Editing a minibinder against a Pedobacter Zn-ribbon protein

The target was a DUF2116 family Zn-ribbon domain-containing protein from Pedobacter.

Target sequence: MSQINPENQKKCTFCSKILHGRSDQRFCNDTCRNTYNRHKRTAEKIKEHVNTPEIFRIIKKNYEILKKGRERPLDDNETIFTNTIDIMAQGFNPKFFTSITKDKSGMQWYCVFEMGFSIGDEYIYIKDFPEQGEV

Starting binder sequence: SEEEERLISRALEEGYEIRVRQDENGNWVFKLYNPDGTLVASLIVEGEPKALPEAFKKFKRKIYEELQ

Predicted complex (target, then binder):
Amino acid sequence: MSQINPENQKKCTFCSKILHGRSDQRFCNDTCRNTYNRHKRTAEKIKEHVNTPEIFRIIKKNYEILKKGRERPLDDNETIFTNTIDIMAQGFNPKFFTSITKDKSGMQWYCVFEMGFSIGDEYIYIKDFPEQGEV
Amino acid sequence: SEEEERLISRALEEGYEIRVRQDENGNWVFKLYNPDGTLVASLIVEGEPKALPEAFKKFKRKIYEELQ
């Protein structure tokens, strides 16, 4: 009498065929399990936060602004100064960066790839950290 | 001073460039370049414990004297 209750019968998580094995069984076989897990991983990989493409654009813009803010290439260990007001007016968004590091004096830098910035009241300091731009 | 800050800010807008590095002894080496790329002022600031903004205070005065 109780062996035929459609609402209580276990079904394969992938193909929905009725399972006749152990109470903890979730799949017919390894093929169903592997296919289900592959589909689940693919679906999870596709889901992005809605703002992710915009954040990439902001990071790219920040990089171009920092690059433009110096008239000549920096030498090793060189720091350049620019007006905070001017950089911010170009649309620089200091919320978004790729890494954080400290120099030998203990000063903290936020980096957009290899280009580090530190924001003061009047000036933004810009310095290269090549190791922060390596993969 | 406010006067120094305004002068320096205007110079940066006009294309002057301020660069600094630490030498092997930890001294701050400041340089000011005009828009043509010519070095027009420099100063070495002793005192490796000073953070960059503190060290820069001494160079601000040099910039003001040079550009006024």

All the complexes described here were computer models, and the binding outcomes were predicted from them rather than measured.

The first step was E13S. Carrying this edit, the binder was predicted to attach more firmly. E13, in the binder's first helix, had placed a negative charge close to the target's D86. Serine removed that charge and formed hydrogen bonds with both N83 and D86 of the target. Trading repulsion for hydrogen bonding probably outweighed the loss of packing between binder E5 and target E122. This variant became the working design.

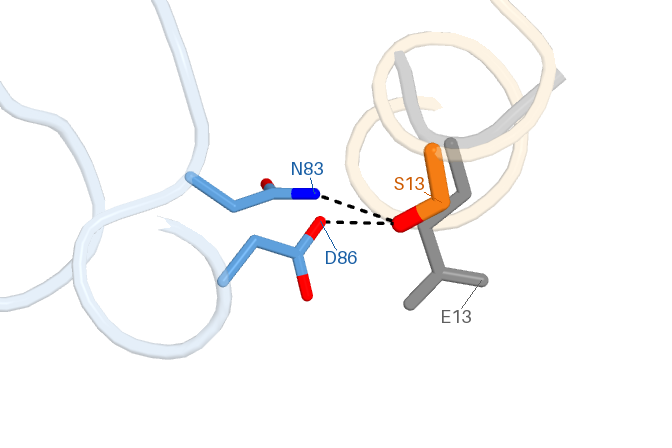
E13S beside target N83 and D86, with the old side chain in gray, the new one in orange and target residues in blue. These views use one predicted model apiece and draw its polar contacts as dashes; the text follows the consensus of the predictions, so the two can differ.

The second step, I8A+L12P+E17A, was a large predicted regression from the working design. Binder I8 had rested against target Y123, and binder L12 against T82, N83 and Y123, while E17, in the binder's first strand, had formed a salt bridge with target R72 and touched I80. The variant could not be placed reliably on the target. Proline tends to break helices and the alanines removed contacting side chains, so any of the three could have contributed. None was kept.

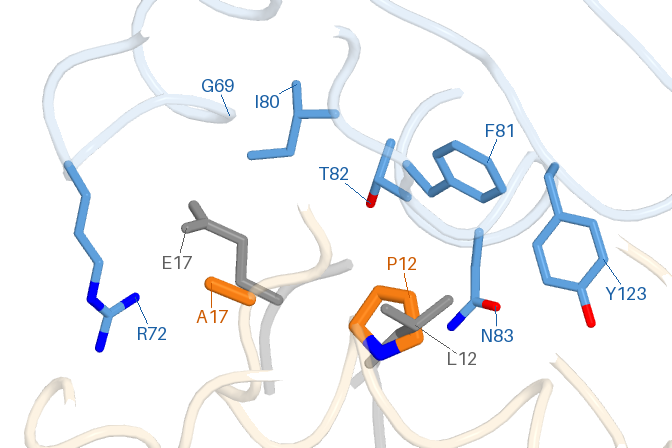
L12P and E17A laid onto the earlier design's pose, with target G69, R72, I80, F81, T82, N83 and Y123.

The E5I+E17Y+I18V variant was expected to associate far less readily and was discarded. Its model gave no dependable binding arrangement. Isoleucine could not supply the side-chain hydrogen bond from binder E5 to target Y123, tyrosine could not replace the salt bridge to target R72, and valine offered less surface than binder I18 had laid against target F81. These possible causes could not be separated.

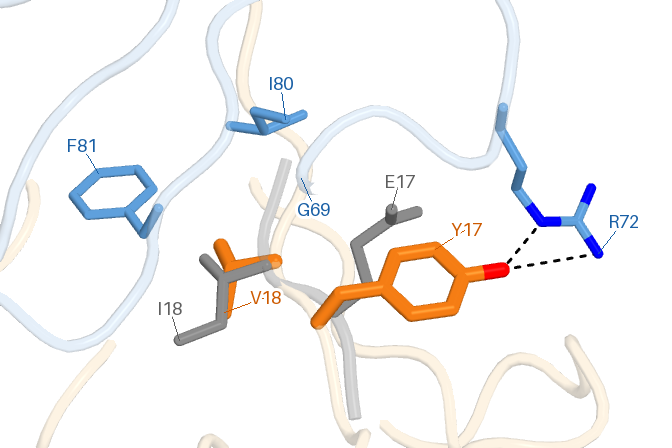
E17Y and I18V with target G69, R72, I80 and F81.

The N34E variant probably bound about equally well, by the prediction. N34, in a binder loop, had only grazed target R72, and glutamate made no lasting contact. An opposite charge in the neighborhood was evidently not enough to create a salt bridge, and the working design retained N34.

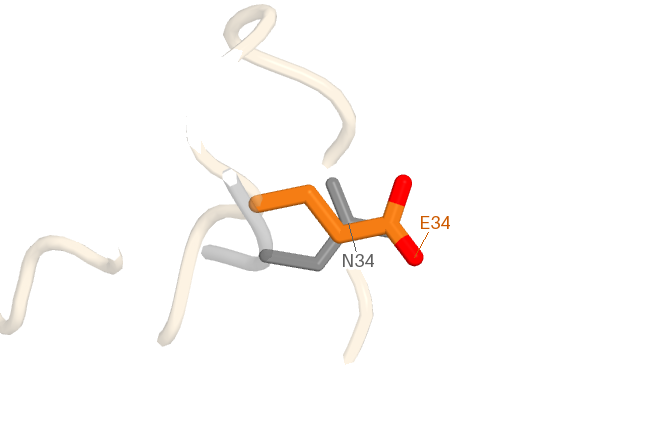
N34E, with no target residue near enough to be drawn.

According to the prediction, L12F+F30R+L52A made the binder far worse at holding the target, and no trustworthy pose emerged. The edits enlarged a residue fitted against target T82, N83 and Y123, put a charge on the binder's second strand near target F81, and shortened a second-helix leucine that had covered target F81 and Y125. Crowding, a poorly placed charge and lost hydrophobic contact were all plausible causes. The set was dropped.

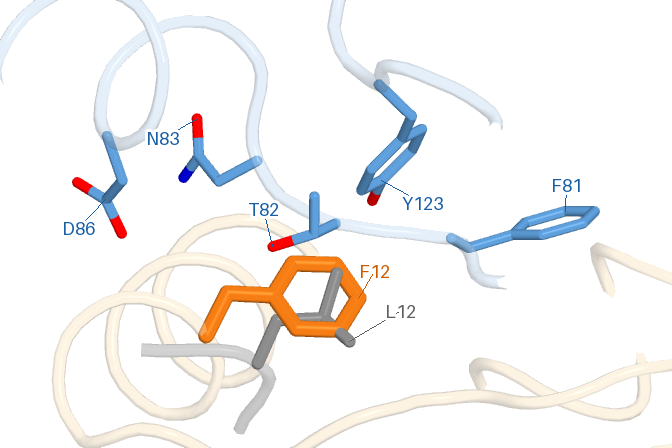
L12F with target F81, T82, N83, D86 and Y123.

With S13Q, the modeled interaction was undermined. Glutamine only brushed target N83 and D86, where serine had hydrogen bonded to both. Since the similarly long glutamate had also fared worse than serine, the site seemed to reward a short polar side chain as well as the absence of negative charge. S13 stayed.

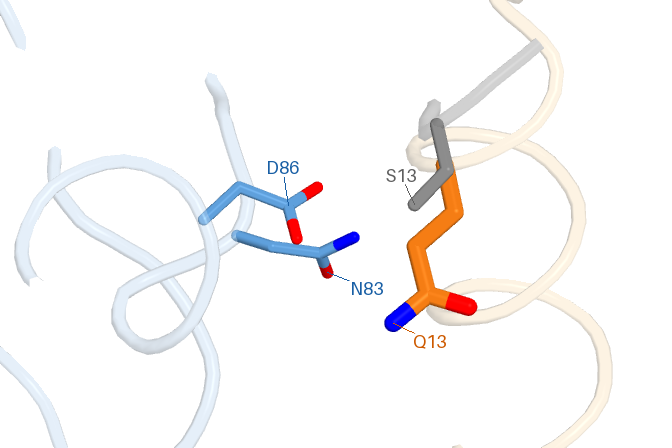
S13Q with target N83 and D86.

Carrying E17K+K50A+P53L, the binder was predicted to attach less firmly. K17 lay against target E71, giving up the salt bridge to R72 and the contact with I80. In a binder loop, A50 lost a glancing contact with target S105. Binder L53 packed against target Y125, but its neighbor L52 ceased to do so. The charge reversal near target R72 was a reasonable suspect, though it was not tested alone. The working design was unchanged.

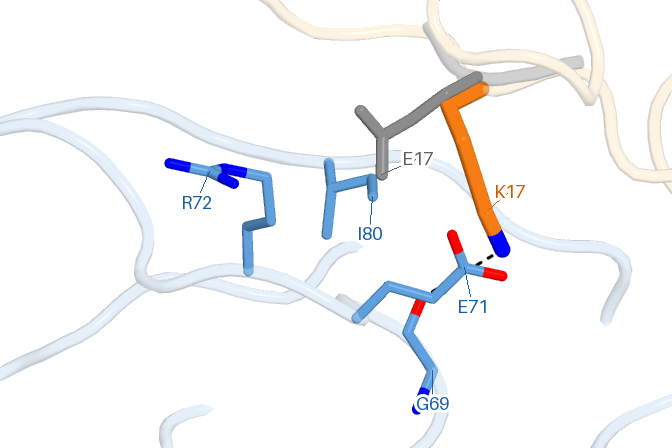
E17K with target G69, E71, R72 and I80.

The next step, S9Q, was a predicted improvement on the working design. At this first-helix position, glutamine preserved a backbone hydrogen bond with target N83 and exchanged serine's other hydrogen bond for packing against target N83 and Y123. The longer side chain apparently gained more by covering surface than it lost in polar contact, although the same substitution had been unfavorable one helical turn away. S9Q was carried forward alongside E13S.

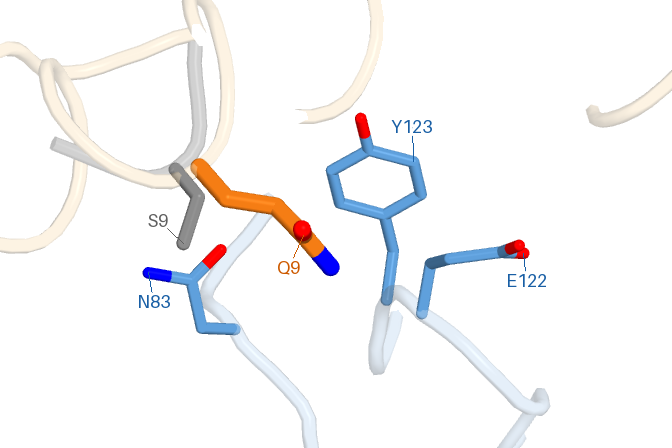
S9Q with target N83, E122 and Y123.

The P53E variant was expected to associate about as readily as the working design. P53, in the binder's second helix, had touched target M107 and Y125, whereas glutamate scarcely reached Y125. Binder L52 also lost contact with target T79. These contacts seemed to contribute little, and the edit was not adopted.

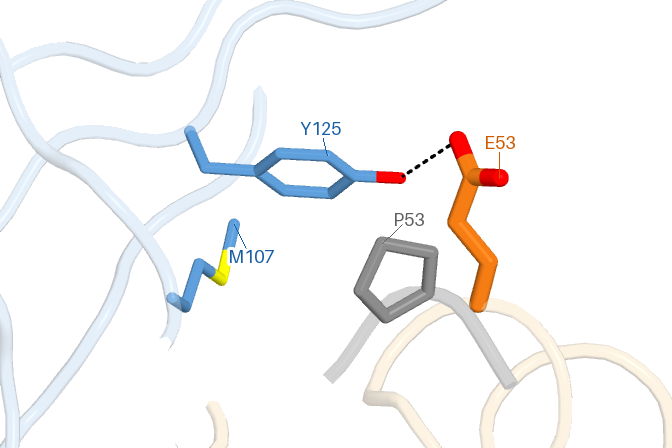
P53E with target M107 and Y125.

The I8L variant probably bound worse, judging by the model. Leucine still met target Y123, but binder Q9 lost its packing against target N83, and binder L52 parted from target T79 and Y125. A new contact between binder R19 and target I80 did not compensate. The two side chains differ only in branching, so a change of shape may have shifted how the binder was seated. I8 was retained.

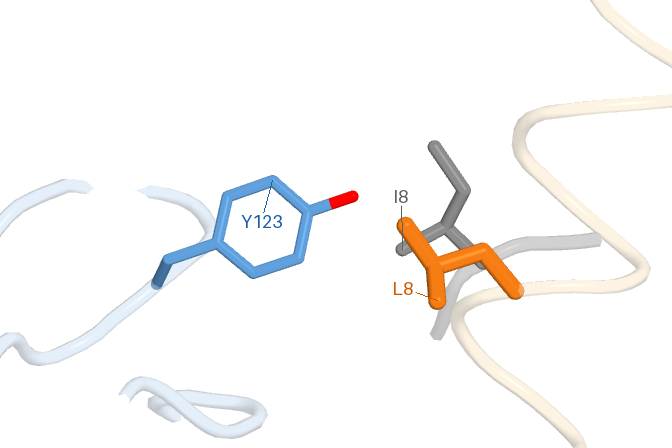
I8L with target Y123.

According to the prediction, Y33D made the binder no better or worse at holding the target. Y33, in the binder's second strand, had leaned on target R72, and aspartate found no steady partner. Binder R19 also lost its hydrogen bonds to the backbone of target R72 and P73. This part of the interface appeared tolerant, but the edit offered no gain and was left out.

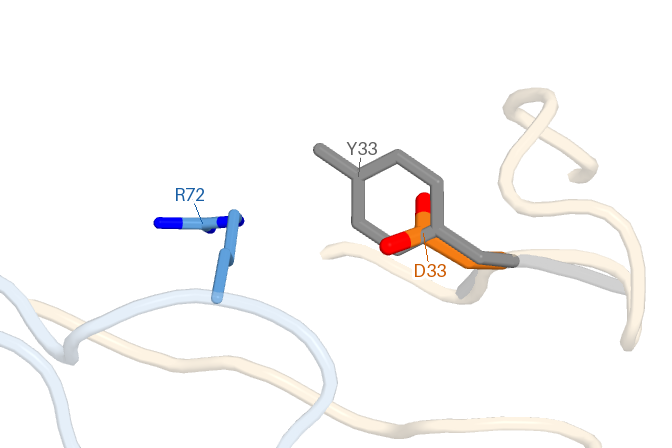
Y33D with target R72.

V20L weakened the computed interaction. This first-strand residue kept its backbone pairing with target T79 and its contact with target F81, but no longer packed against T79. Binder L52 also lost target T79 and F81, and binder Q9 lost target Y123. Valine is compact and well suited to strands, and the longer leucine may have pushed neighboring surfaces apart. V20 remained.

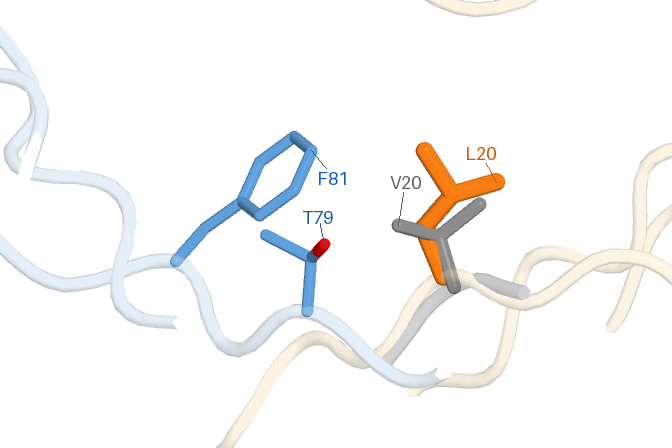
V20L with target T79 and F81.

Carrying K50L, the binder was predicted to attach with about equal firmness. The loop lysine had only skimmed target S105, and leucine made no persistent contact. Binder L52 and P53 lost their contacts with target T79 and Y125, respectively, at no evident cost. With nothing to pack against, a hydrophobic side chain seemed to add nothing, and K50 stayed.

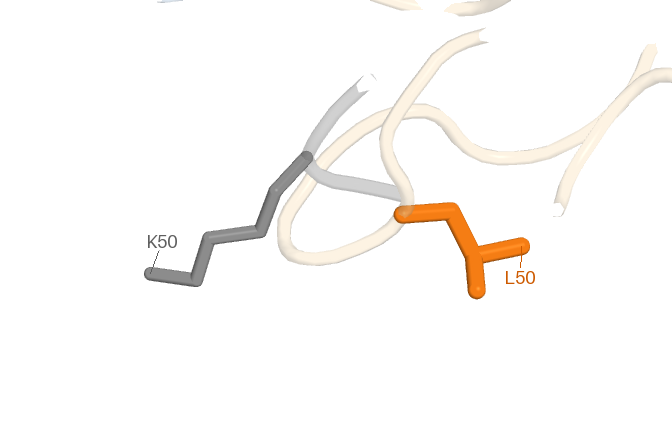
K50L, with no target residue near enough to be drawn.

The F56G variant was expected to associate far less readily. From the binder's second helix, F56 had packed against the rings of target F81 and Y123. Glycine reached neither, binder L52 lost F81 as well, and a new contact from binder K60 to Y123 was no substitute. Aromatic packing was probably central here, although glycine may also have destabilized the helix. The edit was rejected.

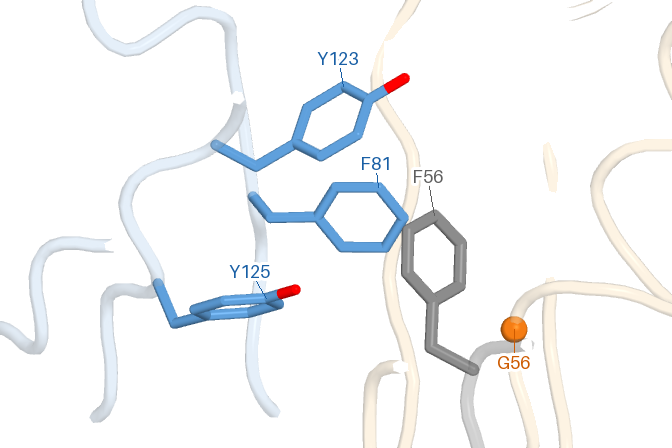
F56G with target F81, Y123 and Y125.

The E5Q+Q9E+L52M variant probably bound better, by the prediction. Binder Q5 kept the hydrogen bond and packing with target Y123, and now lay against target E122 without a like charge. Binder E9 held on to target N83 but gave up Y123. The flexible binder M52 retained target F81 and Y125 and reached M107 in place of T79. Elsewhere, binder W28 met target S105, while binder P53 left Y125. Reduced repulsion and a better hydrophobic fit were both credible explanations, but no single edit could be credited. All three entered the working design.

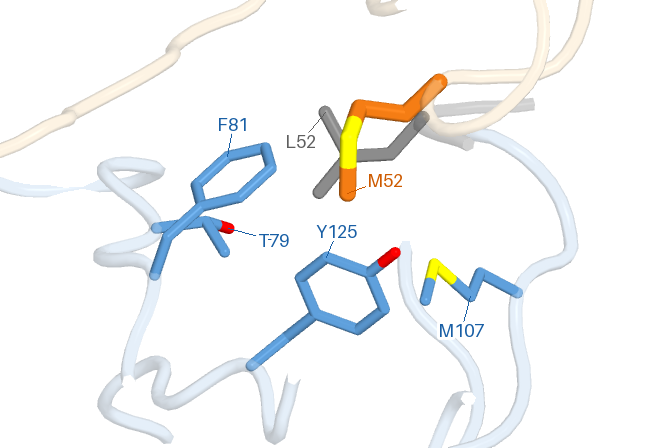
L52M with target T79, F81, M107 and Y125.

According to the prediction, E9N made the binder worse at holding the target. Asparagine maintained the backbone hydrogen bond with target N83 but did not pack against it, and binder W28 lost target S105. Together with the earlier gain on replacing serine, this suggested that position 9 benefited from close packing against N83. E9 was kept.

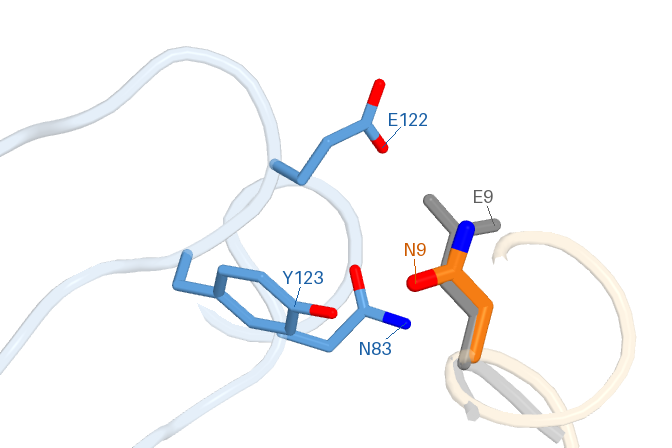
E9N with target N83, E122 and Y123.

With Q5E+I8V+M52I, the modeled interaction was severely undermined. Binder E5 and E9 now both lay near the negative charge of target E122. The smaller V8 still touched target Y123, I52 traded target M107 for T79, and binder W28 lost target S105. Repulsion may have combined with looser packing, but the share of each edit was unknown. The set was discarded.

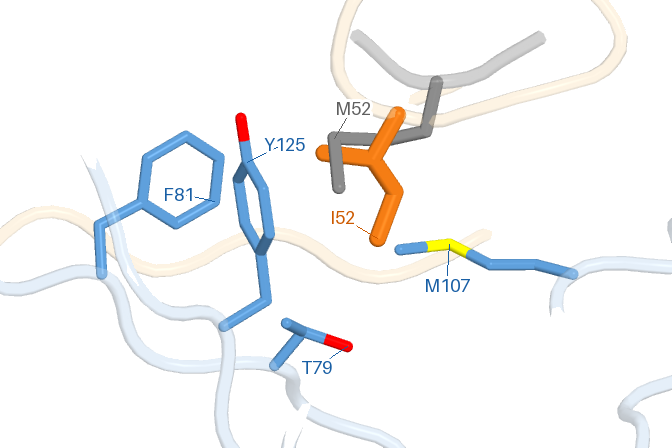
M52I with target T79, F81, M107 and Y125.

The step to E9T brought essentially no predicted change from the working design. Threonine preserved both the backbone hydrogen bond and the packing with target N83. That a small neutral residue matched glutamate, where asparagine had not, supported the view that this packing mattered more than charge or length. The working design still carried E9.

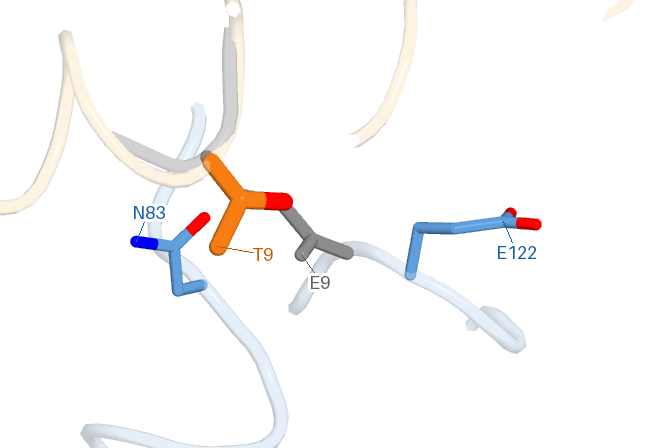
E9T with target N83 and E122.

The Q5V+I8Y+Q22N variant was expected to associate far less readily and was not kept. Valine could not reproduce the hydrogen bond from binder Q5 to target Y123, and tyrosine added bulk where binder I8 had met that same ring. Asparagine shortened a first-strand residue that had shared a backbone hydrogen bond with target N77. The binder's placement was too uncertain for contacts to reveal which change mattered.

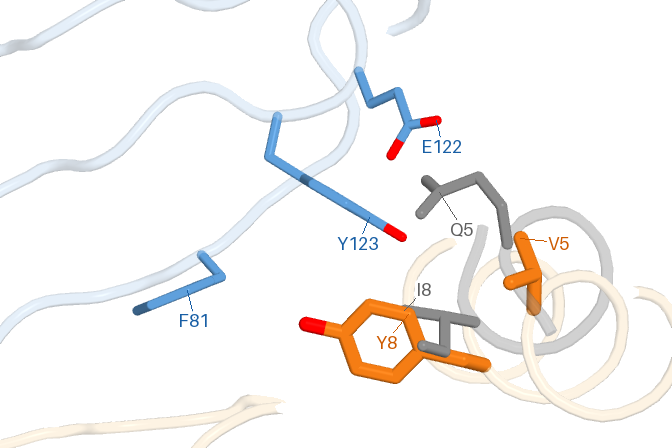
Q5V and I8Y with target F81, E122 and Y123.

The best design overall was the one reached in the fifteenth step. It differed from the start by E5Q+S9E+E13S+L52M, had a confidently modeled interface and was predicted to bind far better.

Final binder sequence: SEEEQRLIERALSEGYEIRVRQDENGNWVFKLYNPDGTLVASLIVEGEPKAMPEAFKKFKRKIYEELQ

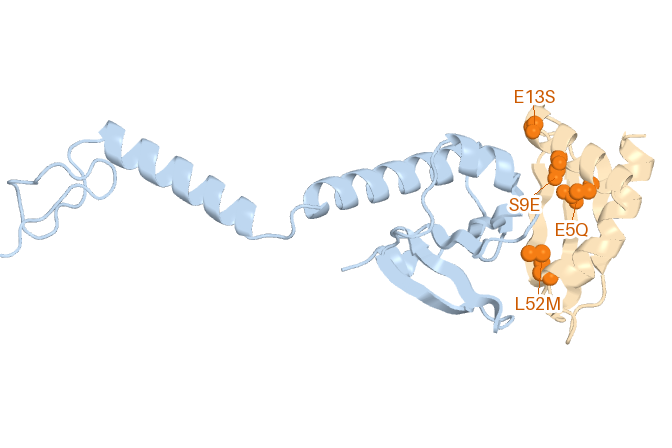
The whole final complex, with the target in pale blue, the binder in pale orange and the side chains that differ from the start as orange spheres.

The predictions favored a binder that covered target F81 and Y123 with closely fitting hydrophobic side chains: isoleucine at 8, leucine at 12 and an aromatic ring at 56, with methionine at 52 extending the patch to target M107 and Y125. Alongside these, binder I18 and V20 paired their backbones with the target strand at F81 and T79, while binder E17 and R19 formed salt bridges with target R72 and E78. Single edits supported the choices at 8, 20 and 56, whereas the others rested on modeled contacts or combined edits.

On the binder's first helix, the predictions favored a short hydrogen-bonding residue at 13, a side chain at 9 that packed against target N83 and, less certainly, a neutral polar residue at 5. Binder positions 33, 34, 50 and 53 tolerated the single edits tried but gained nothing from them. The changes to avoid were negative charge beside target D86, altered branching at 8, extra bulk at 20 and removal of the ring at 56, and probably also clustered acids near target E122 or loss of the salt bridge to target R72.